# Shaping a minibinder against the PpiC domain of SurA

The surface covered by the binder combined a patch of nonpolar side chains with a rim of loops and strand edges, rich in small polar residues and exposed backbone. It belonged to the PpiC domain of the chaperone SurA from Idiomarina loihiensis. All structures and outcomes here were computed, so statements about affinity are predictions without experimental backing.

Target sequence: QTEYRLAQILISADSNSSQAELEKAKERANTVLNLLDKGSDFADLAVRSSSGSAALDGGDLGWMTVNGMPTLFAEAVDGKSVGDVVGPIRSGIGFHILKVQD

Starting binder, 82 residues: RRRLRRALFRAFDSEDSDALFDLAREFLIEEIGVPRERVRRLSDRQLLDLASRLVFGFARADEDAESYRRLREQVRRFVAAQ

Predicted starting complex, target first:
Amino acid sequence: QTEYRLAQILISADSNSSQAELEKAKERANTVLNLLDKGSDFADLAVRSSSGSAALDGGDLGWMTVNGMPTLFAEAVDGKSVGDVVGPIRSGIGFHILKVQD
Amino acid sequence: RRRLRRALFRAFDSEDSDALFDLAREFLIEEIGVPRERVRRLSDRQLLDLASRLVFGFARADEDAESYRRLREQVRRFVAAQ
Repeated sequence: QTEYRLAQILISADSNSSQAELEKAKERANTVLNLLDKGSDFADLAVRSSSGSAALDGGDLGWMTVNGMPTLFAEAVDGKSVGDVVGPIRSGIGFHILKVQD
Repeated sequence: RRRLRRALFRAFDSEDSDALFDLAREFLIEEIGVPRERVRRLSDRQLLDLASRLVFGFARADEDAESYRRLREQVRRFVAAQ
């Protein structure tokens, strides 16, 4: 059974957010992705930018099986290698940026 | 437990924040025993935070009673901190 250790940066937004709020949230997520692409530390950005409950732990979500995680995440990390960053992924709680940690 | 997990993940995957909020409220009322009037006063931000904790709590939980007990305790602590 395939397992991933994932880290997350979450920029919160819901379906009731105004168009302006959604655009701001998406722009913030893209800014984080650009910084990651330029070599910024994922854990440091999680502490600074993430609304997720694991933000202070560098975004670490721990180990999850492919069958145990939401399908949206399973599809996003399919075929990715350690160190790969994927996103933004839109869900019912906002925009996610994921890193395959192990 | 399986039914709630499936509903949470479906709402998560489909960008259905309202369903996530309803499921989070239902969990507090039925599984934790929080009075309905207190649940009604939770803000959207508190509900998003709770929904996030539920989704990832179920993603990490094994399908056994001990894992579910730990998730319920985590949620009790979250509510107490509000």

At the outset, binder F12 lay against target P70, L72, F73, S91, I93 and H96, and formed a backbone hydrogen bond with target G92. Each round mutated the parent, the best design up to that point. Below, target residues are always labelled as such, and all others belong to the binder.

## Round 1

E15L+A59S+R60I left predicted affinity about level. In the loop after the first helix, leucine rested against target R90 and S91 as glutamate had. On the fourth helix, S59 and I60 both touched target M64, although isoleucine could not keep the arginine's hydrogen bond to the backbone of target L61. The starting design remained the parent.

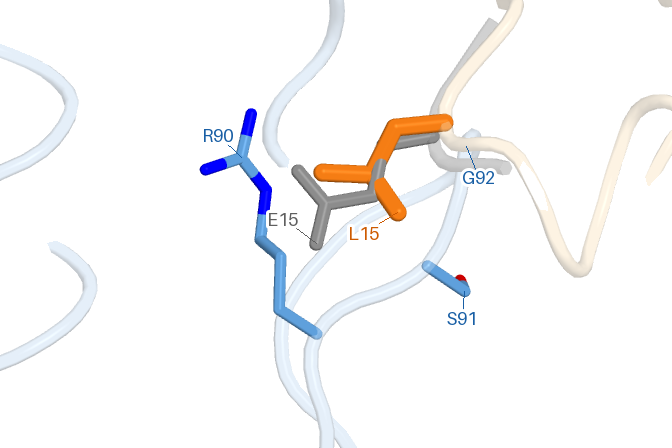
E15L beside target R90, S91 and G92, with the old side chain gray, the new one orange and target residues blue. Here and below, any dashes link polar atoms that lie close in one sampled model; some don't hold up in repeat predictions, and the text doesn't count them.

## Round 2

E15K+L48I+A51G was predicted to be harmless, though no improvement, and was set aside. Lysine kept the same neighbors at position 15. I48 reached target S12 and D14 as well as I93, while G51 gave up a faint touch on target I93 and L20 left target G92. Small gains and losses may have cancelled.

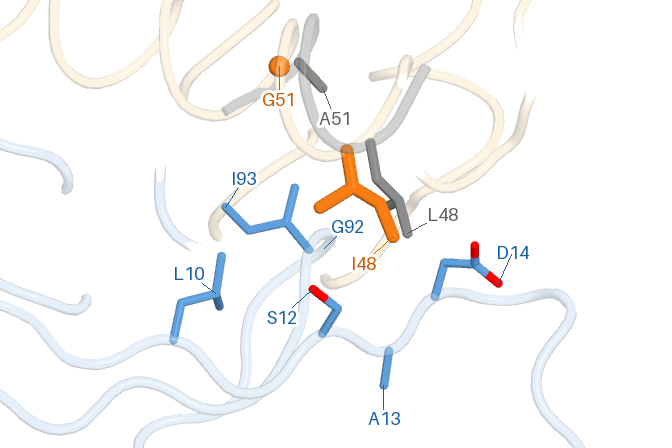
L48I and A51G near target S12, D14 and I93.

## Round 3

With R5A+E15Q+L48G, predicted affinity decreased sharply. Alanine could not make R5's hydrogen bond to the backbone of target G68, and glycine removed most of L48's nonpolar contact with target I93. Q15 stayed against target R90 and S91. The two truncations were the likelier culprits, though neither was tested alone.

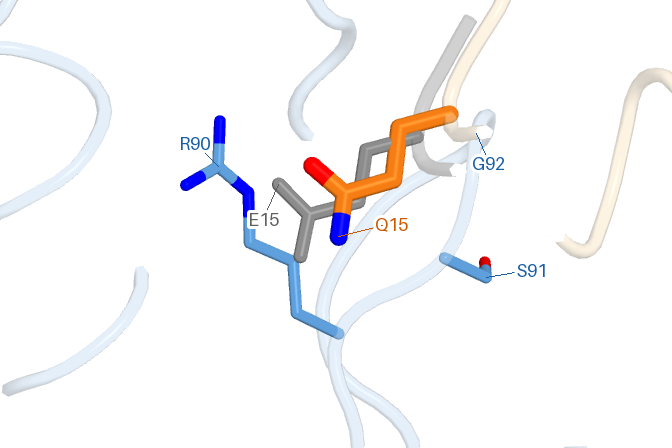
E15Q with target R90, S91 and G92.

## Round 4

E15P+A51F+V55E was predicted to be very harmful. No reliable placement of the binder emerged, leaving no new contacts to read. Proline restricts the backbone, phenylalanine added bulk near target I93, and glutamate put a charge near target P70, but any blame would be a guess.

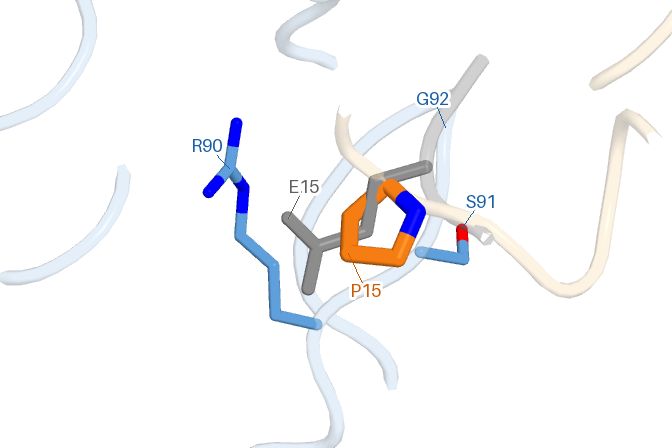
E15P and target R90, S91 and G92.

## Round 5

Predicted affinity increased with S52E+D62G, which became the parent. On the fourth helix, serine had only grazed target L10 and I93. The longer glutamate hydrogen-bonded to target Q8 and the backbone of target S53, and lay against target G52, S53 and I93. Reaching these polar partners plausibly drove the gain. Position 62 made no lasting contact either way, although glycine could have affected its loop.

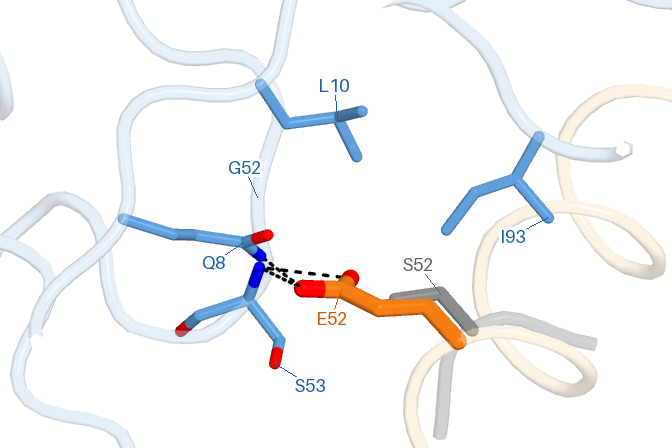
S52E among target Q8, L10, G52, S53 and I93.

## Round 6

E15Q, this time alone, was predicted to be helpful and was carried forward. In the parent, E15 had formed a salt bridge with target R90. Glutamine gave that up while staying against target R90 and S91, so the contacts did not explain the gain. The result did suggest that round 3 had suffered from its other mutations.

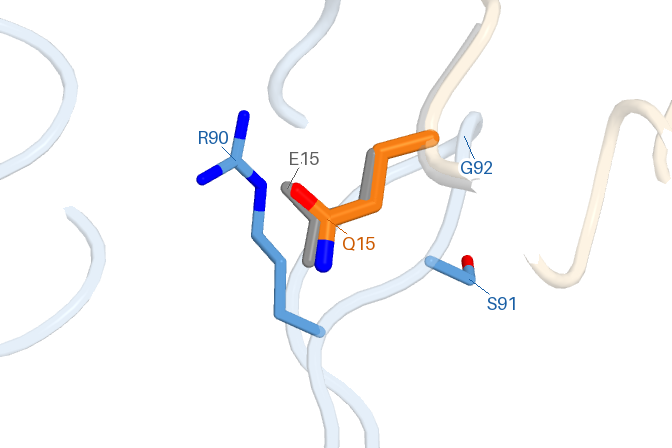
E15Q next to target R90, S91 and G92.

## Round 7

R5E+L20M+E52L brought a large decrease in predicted affinity. Glutamate at position 5 lost the bond to target G68, as expected when a hydrogen-bond donor becomes an acceptor. L52 touched target L10, S53 and I93 but could not bond to target Q8 or S53. M20 added contact with target I93, apparently too little to offset these polar losses.

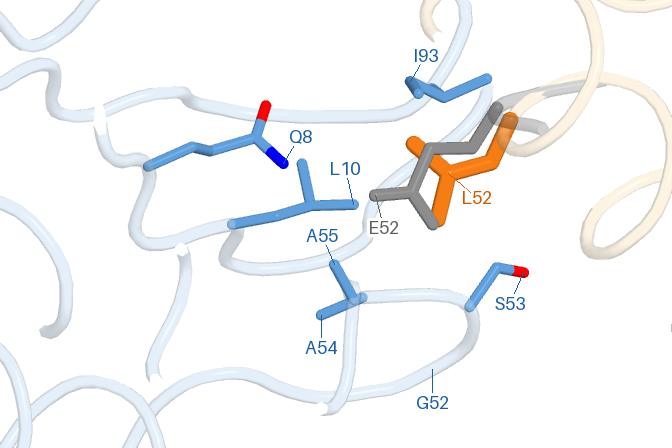
E52L near target Q8, L10, S53 and I93.

## Round 8

F9S+R60Q was also predicted to be strongly harmful. F9, on the first helix, had covered target M69 and P70, whereas serine merely brushed target P70 and T71. Nearby, R5 and D13 lost their bonds to the backbone of target G68 and T71, respectively. Since Q60 preserved the bond to target L61, the missing aromatic ring seemed the likelier cause.

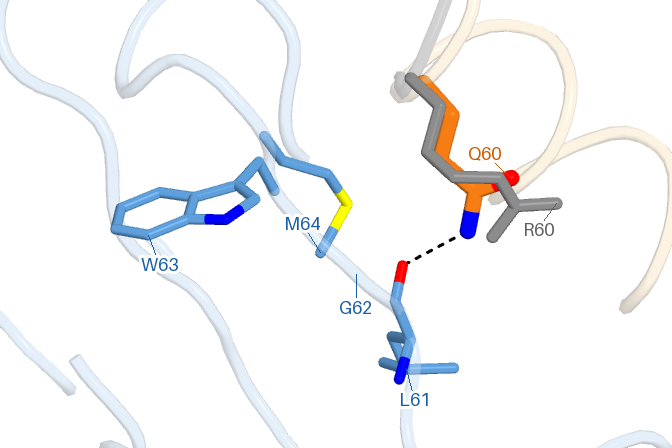
R60Q alongside target L61, G62, W63 and M64.

## Round 9

The single mutation S17H decreased predicted affinity steeply. On the second helix, serine had hydrogen-bonded to the backbone of target S15 and G92, tying the binder to two target loops. Histidine still touched target D14 and S15 but made neither bond. Its ring was probably ill suited to a spot where a small hydroxyl had fitted.

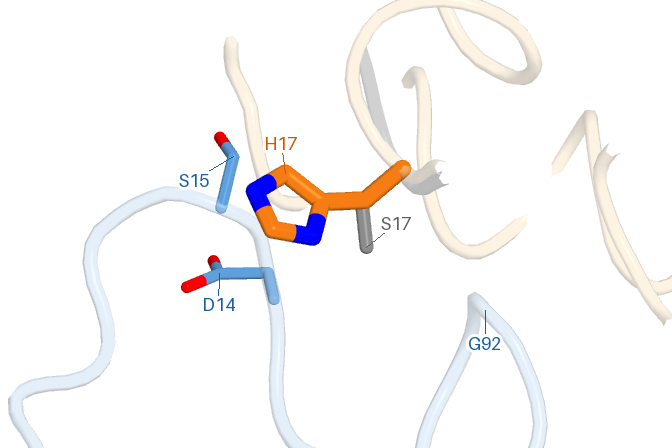
S17H with target D14, S15 and G92.

## Round 10

Predicted affinity decreased with L20I+R60L. I20 added contact with target I93, and L60 traded the bond to target L61 for contact with target M64. New hydrogen bonds from Q15 and E52 did not rescue the design. A similar loss at position 60 had been tolerated in round 1, so the cause remained uncertain.

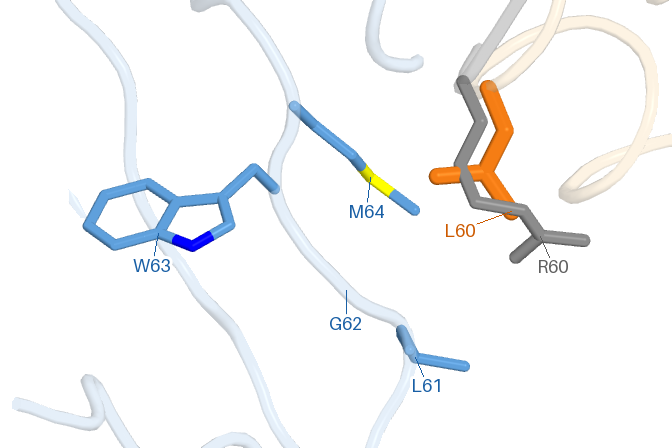
R60L beside target L61 and M64.

## Round 11

F9W on its own was predicted to be very harmful. Tryptophan kept target M69 and P70, reached target G68, and even hydrogen-bonded to the backbone of target M69. However, D13 lost its bond to target T71. The larger ring may have nudged the first helix, but the contacts hardly accounted for so large a drop.

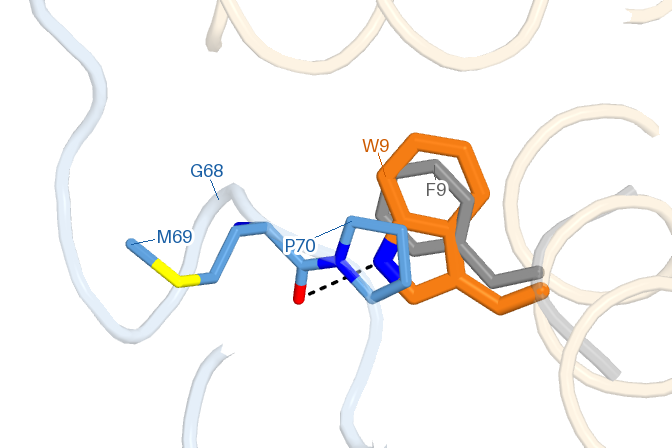
F9W against target G68, M69 and P70.

## Round 12

E52Y decreased predicted affinity. Tyrosine kept a hydrogen bond to target Q8 and reached target A54 and L61, but lost target G52 and the bond to the backbone of target S53. Although D49 and R53 picked up bonds to target S53, the site appeared to prefer a slender glutamate that engaged both polar partners itself.

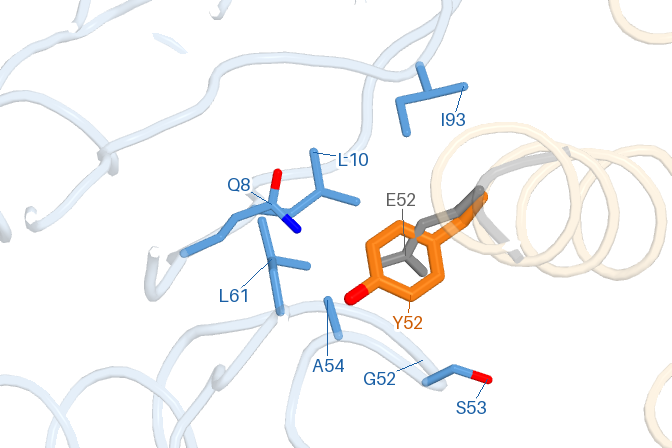
E52Y among target Q8, G52, S53, A54, L61 and I93.

## Round 13

For R45I+A59F, the prediction was a large decrease in affinity. Position 45 lost only a marginal contact with target S12. F59 spread from target M64 to G68 and M69, while E52 lost its bond to target Q8. The bulky ring may have shifted the fourth helix, though the pair could not be separated.

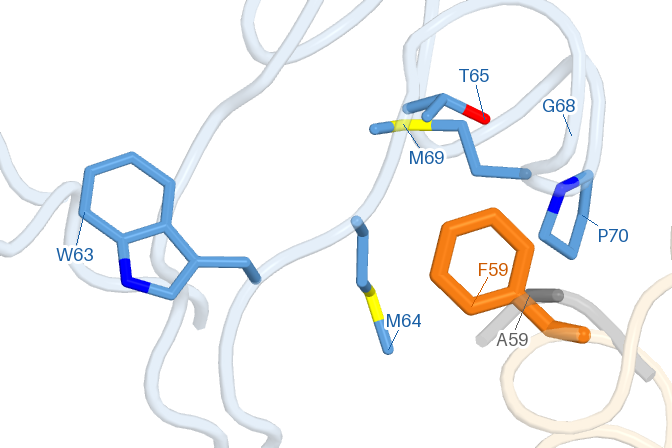
A59F near target M64, G68 and M69.

## Round 14

S17T+D44S+F56V increased predicted affinity and became the new parent. Threonine retained serine's bonds to the backbone of target S15 and G92 and added one to the side chain of target S15. Q15 gained bonds to target S15 and R90. S44 dropped a bond to target N16, which D18 now engaged, and removed a negative charge that had started out near target D14. V56 kept target L61 but released target Q8 and F73. The richer polar network may have outweighed that loss, but no single mutation could claim the credit.

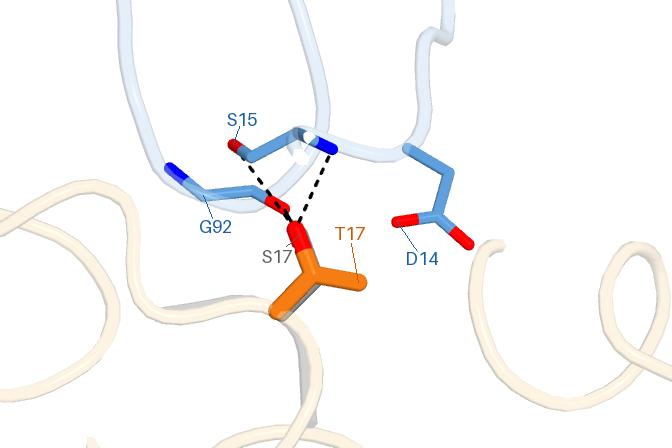
S17T with target D14, S15 and G92.

## Round 15

D13P+Q15R was predicted to be harmful. Proline still touched target L72 but lost the aspartate's bonds to the backbone of target T71 and L72, and it is a poor fit in most helical positions. R15 replaced a hydrogen bond to target R90 with an encounter between positive charges. Either could have contributed.

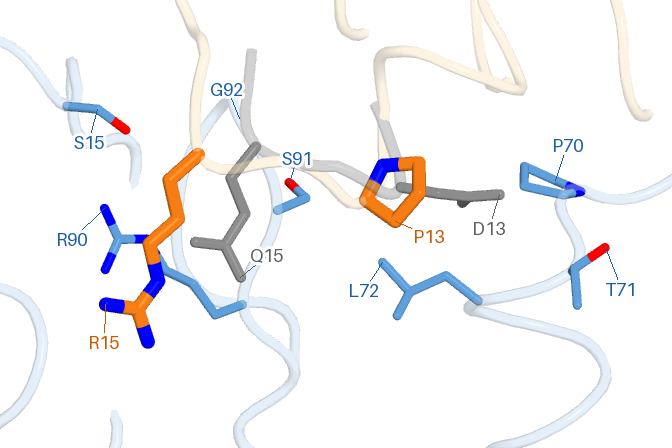
Q15R and D13P near target T71, L72, R90 and S91.

## Round 16

Predicted affinity fell far below the parent's with F9T+Q15G+E63D. Threonine kept target P70 but lost target M69, and R5 again let go of target G68, echoing round 8. G15 retained its backbone bond to target S15 but had no side chain for target R90 and S91. Position 63 stayed clear of the target, so the two smaller interface residues were the likelier cause.

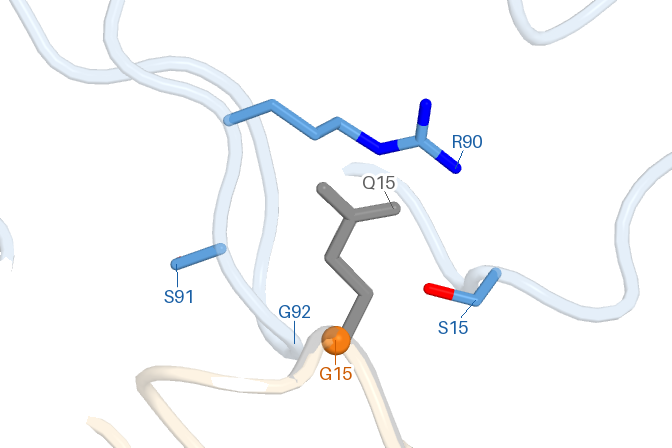
Q15G beside target S15, R90, S91 and G92.

## Round 17

D16F+D18M was predicted to be severely harmful. D16 had only skimmed target G92, and D18 had hydrogen-bonded to target N16; neither replacement held a stable contact. These losses seemed modest for the outcome. The aspartates may also have supported the binder's shape around the start of its second helix.

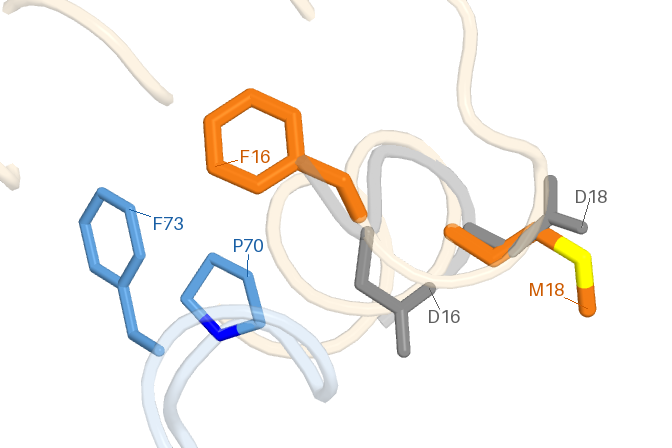
D16F and D18M with target P70 and F73, the old binder laid onto the new pose.

## Round 18

T17N+R53Y decreased predicted affinity greatly, and the parent stood. Asparagine kept the bond to target G92 but lost hydrogen bonding to target S15 and contact with target D14. The bonds from Q15 and D18 vanished too. Y53 touched target S53 much as arginine had, so suspicion fell on position 17, consistent with round 9.

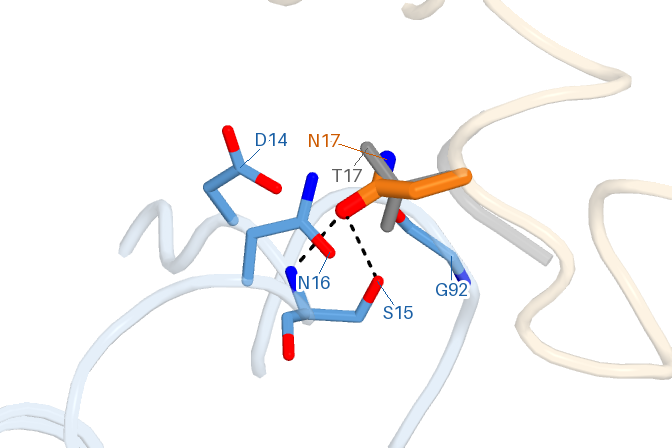
T17N among target D14, S15, N16 and G92.

## The resulting design

The best design came from round 14 and carried E15Q+S17T+D44S+S52E+F56V+D62G. Its predicted affinity was far above that of the start, and its interface was modelled with confidence.

Final binder: RRRLRRALFRAFDSQDTDALFDLAREFLIEEIGVPRERVRRLSSRQLLDLAERLVVGFARAGEDAESYRRLREQVRRFVAAQ

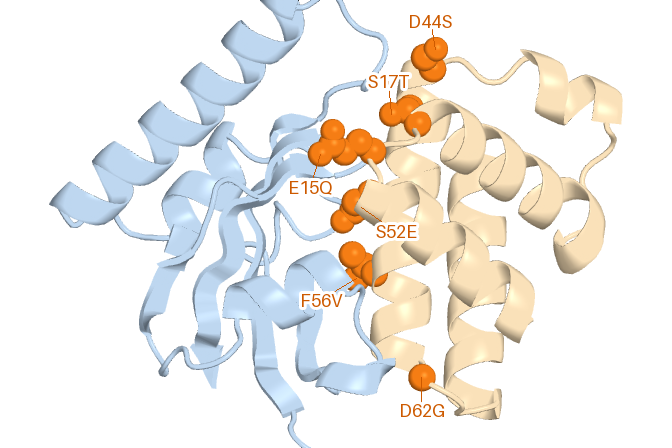
The final complex, with the target pale blue, the binder pale orange and side chains that differ from the start as orange spheres.

## What this target wants

The predictions favored an aromatic center on the first helix. F12, never mutated, filled the patch around target P70, L72, F73 and I93. Phenylalanine suited position 9 over target M69 and P70, where designs with smaller or larger residues fared much worse. On either side, R5 and D13 supplied hydrogen bonds to the target backbone.

Around the rim, the predictions favored polar side chains of the right reach: glutamine at 15 beside target R90, serine or threonine at 17 between target S15 and G92, aspartate at 18 for target N16, and glutamate at 52 for target Q8 and S53. Modest nonpolar residues at 20, 48, 56 and 59 completed the interface, with R60 bonding to target L61.

The clearest things to avoid were tryptophan at 9, histidine at 17 and tyrosine at 52, each predicted to be harmful alone. Combined mutations also cautioned against removing R5, stripping the side chain from 48, adding bulk at 59, or placing proline at 13 or 15. Extra contacts often came with lower predicted affinity when existing hydrogen bonds were lost.